User: How does a helical minibinder grip a surface where exposed hydrophobic side chains lie between charges of both signs? The target is a DUF6795 domain-containing protein from Microbulbifer.

Target: MSNLNPLKACTFSEMQISLFFDGKPATGAKITRTIEWRKEHIDEFTADGNGQVTLPAEFENYYLKFFPMEFVSAQFLTVQYEGKEYEIWNYAKRNTELNSEMDGEPLKLSCELTSESITTRAFGSILGTRCTLPQES

Starting binder: MTKEELIFDLLDTFFENKKRLWRMLKYQEKQMRKNGNYDPKDPEKFVKDFREELERLLEEIKKL

Predicted structure:
């Protein structure tokens, strides 16, 4: 049997995140990113002096795309700031394309840690977030 | 990759995907109940979709 050609799947799109606590930059906040596709991937990032951080896009081989099964990459972002933990993002990415989490739009997010989390179905899968969404702001 | 290895990898990936989706759904359910937007049809749709996708996958496996 000839091998199927491997194709890359985007398991997490690049995110440019601005973190705030009570309206002030959450300087030095740590973000733990967990991506679950085939296995668990965990990494950490630190927000700069302006509360800003870029989480790079992640790709994996996906030679199974030609079969009738769903692609699923589970995404979790948790922020540790001043001894407390805040979940800012949980989403199941069901599309292999870059930026599919926001219907093709670049993910530039502003997240106030003191805000309540919301849940919405507006993006094809249930999204839980504390971040302001660009199309709804 | 042999046909047998491909079949096993397809089934393994399918069930792992469905386990992740179920765990994610249960995780989000707590937040939805707090927000007042929990929908009991979410797990019903999950089971319906799971059954339908498994049936389609098995039909493709028969062709191998």
């Amino acid at each position: 049997m000839s091998n199927l050609n491997p194709l890359k799947a985007c398991t997490f799109s690049e995110m440019q995140i601005s973190l705030f606590f009570d309206g002030k930059p959450a300087t030095g906040a740590k973000i733990t990113r967990t991506i679950e596709w085939r296995k668990e991937h965990i990494d950490e990032f630190t927000a700069d002096g302006n509360g800003q951080v870029t989480l790079p896009a992640e790709f994996e081989n996906y030679y199974l795309k030609f079969f009738p099964m769903e692609f699923v990459s589970a995404q979790f972002l948790t922020v540790q700031y001043e001894g407390k933990e805040y979940e800012i993002w949980n989403y199941a990415k069901r599309n292999t394309e870059l930026n599919s989490e926001m219907d093709g739009e670049p993910l530039k997010l502003s997240c106030e840690l003191t805000s309540e989390s919301i849940t919405t179905r507006a993006f094809g899968s249930i999204l839980g977030t504390r971040c302001t969404l660009p199309q709804e702001s | 990759m042999t046909k047998e290895e491909l079949i096993f990898d397809l089934l393994d990936t399918f069930f792992e995907n469905k386990k992740r989706l179920w765990r994610m759904l249960k995780y989000q359910e707590k937040q939805m109940r707090k927000n007042g937007n929990y929908d009991p049809k979410d797990p019903e749709k999950f089971v319906k979709d799971f059954r339908e996708e498994l049936e389609r996958l098995l039909e493709e496996i028969k062709k191998l």

Model: It must cover the greasy patches while finding partners for nearby polar groups. Here the binder's first helix makes most contacts, and its second flanks the site. All structures and outcomes are computed predictions, not measurements. Substitutions are in the binder, and each variant is compared with the reference, the best design so far.

User: N35, late in helix 1, hydrogen-bonds to target T119, and loop residue D39 grazes target R121. How does N35L+D39E affect binding?

Model: Predicted binding is impaired, with no reliable pose. Leucine's inability to hydrogen-bond may contribute.

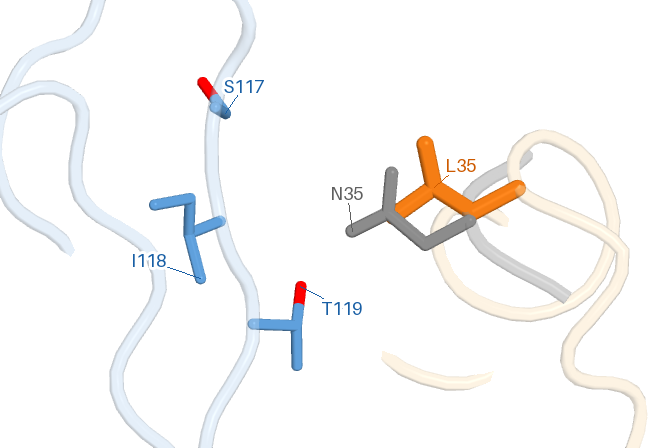
N35→L near target S117, I118 and T119, with old side chains gray, new ones orange and target residues blue throughout. Throughout, dashed lines are the polar contacts of just the one model drawn; the description keeps to bonds found in a majority of the models.

User: In helix 1, D9 salt-bridges target R38 and hydrogen-bonds to Y63; R23 brushes target E36. With D9→M + R23→H, which way would binding move?

Model: Sharply downward, most likely. No dependable pose emerges, perhaps because R38 loses its acidic partner.

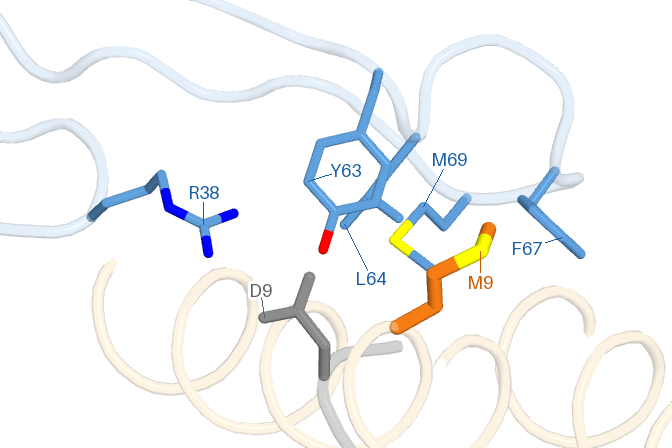
D9→M overlaid on the reference pose, near target R38 and Y63.

User: The binder's M1 grazes target Y63. Can M1→P + D9→G out-bind the reference?

Model: No, it is predicted to fall far short, without a convincing pose. Glycine removes the same salt bridge and may loosen the helix.

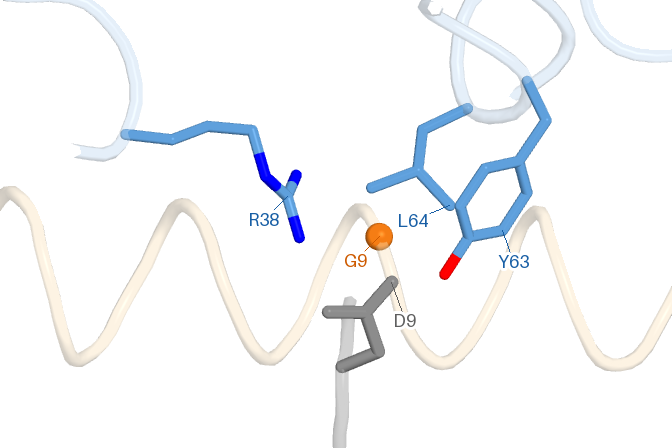
D9→G overlaid on the reference pose, near target R38 and Y63.

User: Midway along helix 1, L21 rests against target V72. Characterise D9→E + L21→A.

Model: Predicted binding improves greatly, making this the reference. E9 keeps the R38 bridge and packs against Y63, while A21 still touches V72. Binder R20 gains hydrogen bonds to the target backbone at E36 and V72. A longer acid and smaller residue 21 may seat the helix better, though their shares are inseparable.

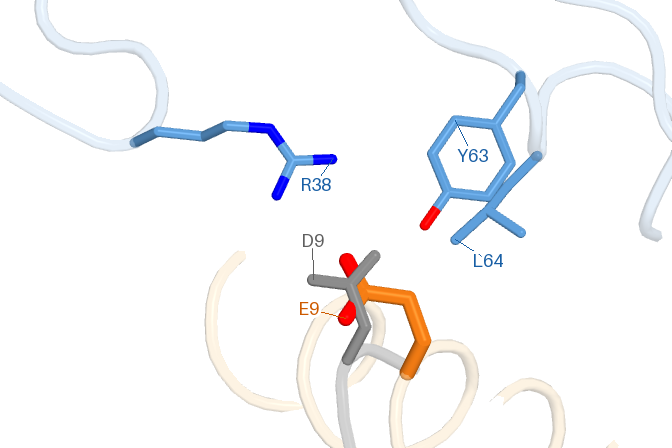
D9→E near target R38, Y63 and L64.

User: Binder E16 skims target R38, and E53 in helix 2 sits near the like-charged target E70. Where would E16→D + E53→L take binding?

Model: Probably far downward, with no trustworthy pose. The contacts don't explain why.

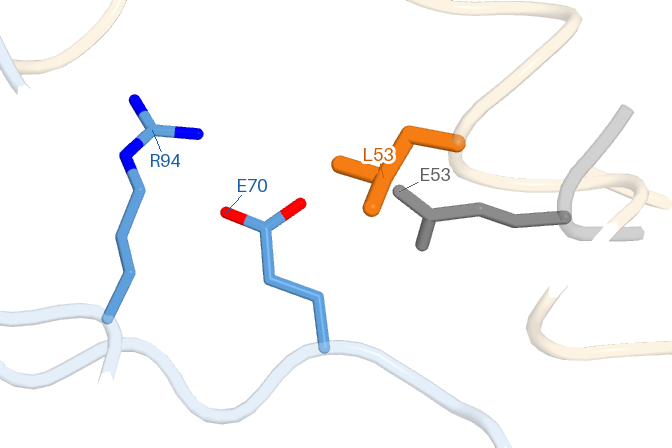
E53→L overlaid on the reference pose, near target E70 and R94.

User: L6 in helix 1 contacts target F67, and D42 in helix 2 salt-bridges target R121. Can L6→R + D42→A beat the reference?

Model: No, it falls far short in the prediction and finds no settled pose. Charge beside an aromatic patch or the lost bridge could be responsible.

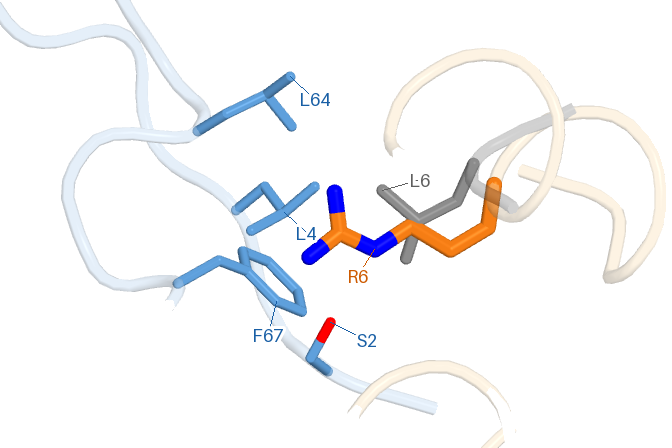
L6→R overlaid on the reference pose, near target L64 and F67.

User: Binder E53 still faces target E70, and R56 grazes target P68. What does E53→K + R56→F do?

Model: Predicted binding is severely impaired, and the pose is uncertain. Lysine ought to complement E70, so simple charge matching doesn't explain this.

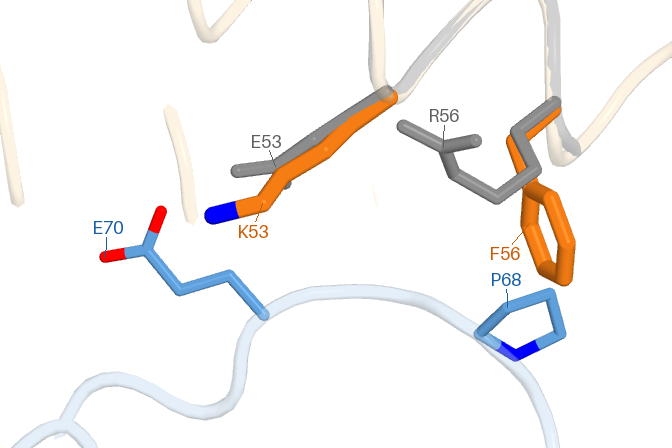
E53→K and R56→F overlaid on the reference pose, near target P68 and E70.

User: T13 in helix 1 lies against target L64 and M69; P43 in helix 2 has no lasting contact. Which direction for T13→E + P43→A?

Model: Upward, most likely, and this becomes the reference. E13 keeps that packing, adds target Y62 and takes over the R38 bridge from binder E9. Glutamate plausibly suits this spot because its carbons cover hydrophobic surface while its tip reaches arginine. A43, still without steady contact, could help indirectly.

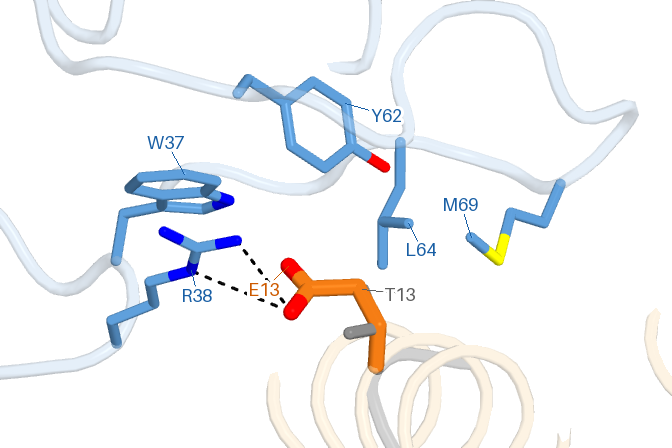
T13→E near target R38, Y62, L64 and M69.

User: In helix 1, N17 hydrogen-bonds to the target backbone at E70 and V72, and M24 covers target A74, F76 and N90 through A92. Can N17→R + M24→L bind better?

Model: No, it is predicted to be far weaker. R17 reaches target W37 and Y62 but gives up the V72 bond, and L24 loses N90. The added reach apparently cannot replace a close fit.

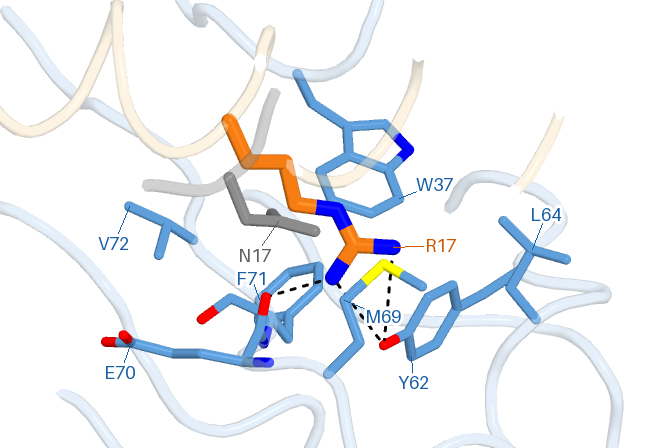
N17→R near target W37, Y62, E70 and V72.

User: Binder N35 hydrogen-bonds to target S117 and T119, and loop residue N37 to T119 and R121. Characterise N35→Q + N37→D.

Model: Predicted binding is essentially unchanged, so the reference stays. Q35 keeps T119 and adds I118 packing but loses S117, while D37 keeps only the backbone bond to R121. Gains and losses may cancel.

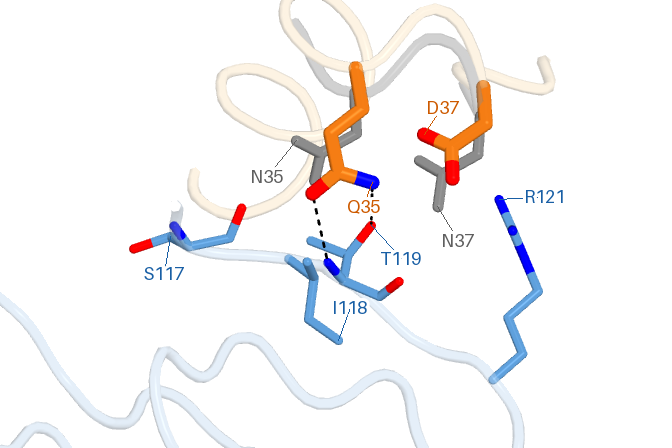
N35→Q and N37→D near target S117, I118, T119 and R121.

User: Binder E13 holds target R38, and N17 the target backbone. What would E13→M + N17→K do to binding?

Model: Most likely lower it steeply, with no credible pose. Both polar anchors change at once, a plausible cause.

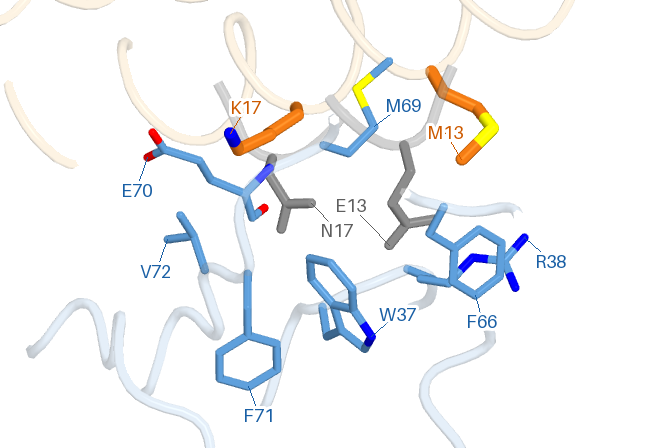
N17→K and E13→M near target R38, E70 and V72.

User: Q31 in helix 1 leans on target S117 and T119. Can E13→Q + Q31→M outdo the reference?

Model: No, it falls far short in the model. Q13 loses the salt bridge and its Y62 and M69 packing, while M31 keeps only T119. Binder E9 regains R38, but N17 loses its V72 bond, suggesting a poorer seating.

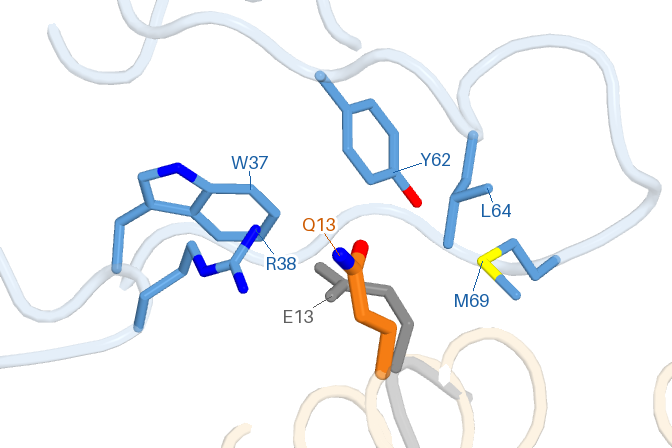
E13→Q near target R38, Y62 and M69.

User: Binder A21 touches target V72. How does E13→Q + A21→R fare?

Model: Predicted binding is about the same, and the reference stands. This time Q13 keeps its packing and hydrogen-bonds to R38. R21 bridges target E70, while binder D49 pairs with target R94. So the charge at 13 appears dispensable here, perhaps through compensation.

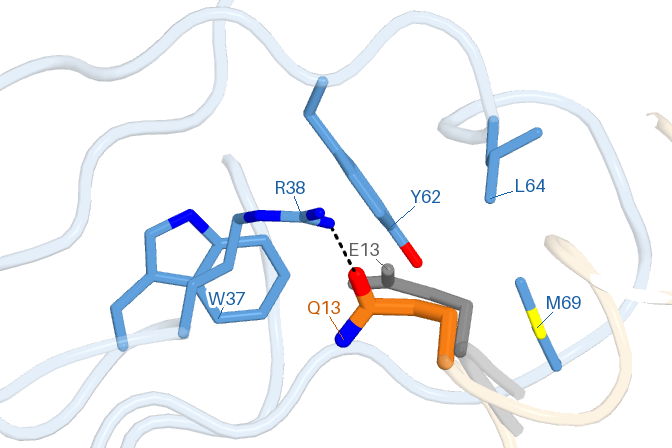
E13→Q near target W37, R38, Y62 and M69.

User: Binder Q31 meets target S117 and T119, and E60 in helix 2 meets target P68. Where would Q31→N + E60→A move binding?

Model: Probably nowhere, leaving the reference in place. A60 still contacts P68, while the shorter N31 only skims its partners. Binder N35 and N37 lose bonds to T119, but N37 gains one to R121, so this edge seems adaptable.

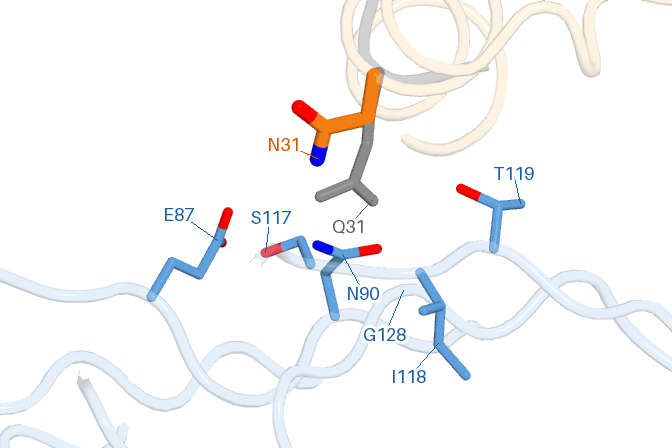
Q31→N near target S117 and T119.

User: Binder E9 now only grazes target L64, while N17 grips the target backbone. Can E9→M + N17→G bind more tightly?

Model: No, predicted binding is far weaker. M9 packs against L64, but G17 loses both backbone bonds, and binder F14 leaves target M69. The missing amide is the likelier culprit.

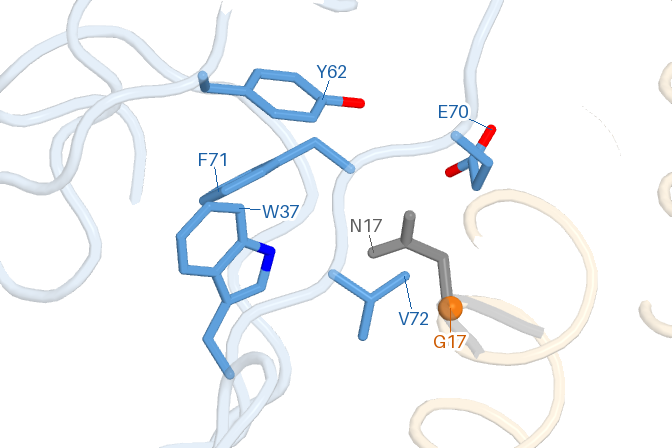
N17→G near target E70, F71 and V72.

User: R20 in helix 1 contacts target E36 and W37 and bonds to the V72 backbone. Characterise E13→M + R20→K.

Model: Predicted binding is greatly impaired. M13 keeps its packing but cannot pair with R38. K20 bonds to the E36 and V72 backbone yet leaves W37, and binder N17 loses its V72 bond. Packing alone may not suffice at 13, though K20 could share the blame.

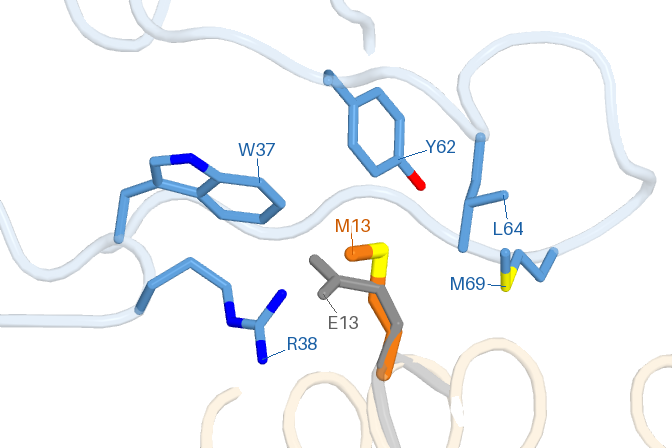
E13→M near target R38, Y62, L64 and M69.

User: Binder A21 touches target V72, and N35 bonds to target S117 and T119. Which way would A21→R + N35→Q go?

Model: Upward, most likely, giving a new reference. R21 keeps V72 and bridges target E70. It nears the like-charged target R94, but binder D49 pairs with that residue, probably easing the repulsion. Q35 keeps its hydrogen bonds and adds I118 packing. Each substitution tied in another pairing, so neither earns sole credit.

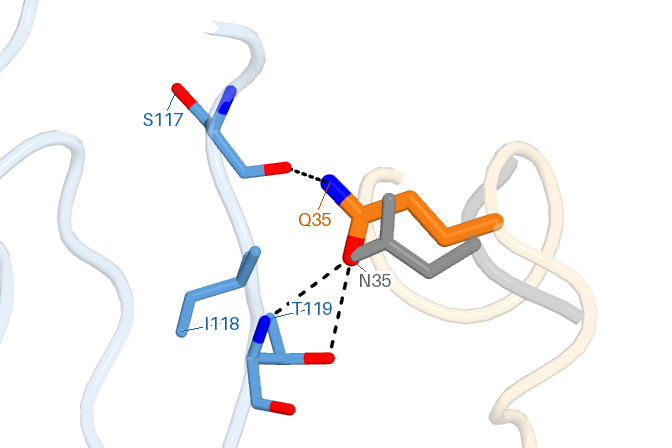
N35→Q near target S117, I118 and T119.

User: Which design is best overall, and what does this target want?

Model: This last one, predicted to bind far better than the start through a confidently modelled interface. It carries D9→E, T13→E, L21→R, N35→Q and P43→A.

Final binder: MTKEELIFELLDEFFENKKRRWRMLKYQEKQMRKQGNYDPKDAEKFVKDFREELERLLEEIKKL

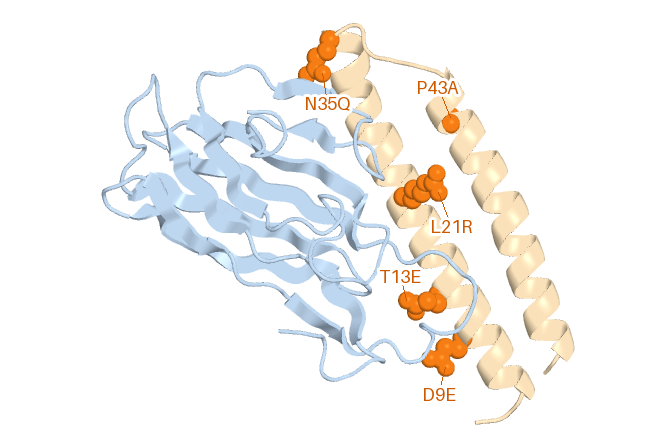
The final complex, with the target pale blue, the binder pale orange and side chains differing from the start as orange spheres.

The predictions favor an acid within reach of target R38, best supplied by glutamate at binder position 13, and a compact amide at 17 for the exposed backbone of target E70 and V72. They favor arginines at 20 and 21, the latter facing target E70, and a hydrogen-bonding amide at 35 for target S117 and T119.

Binder L10, F14 and M24 cover the hydrophobic patches around target F67, M69 and F76. Binder Y27 and Q28 bond to target E87 and N90, while D42 and D49 pair with target R121 and R94. Most of these go unvaried, so their importance is inferred from contacts.

The predictions disfavor replacing N17, putting methionine at 13, or removing the acid at 9 while it alone bridges R38. Even relieving the apparent repulsion at binder E53 fares badly in both variants tried. Because substitutions always come in pairs, each single-position lesson remains an inference.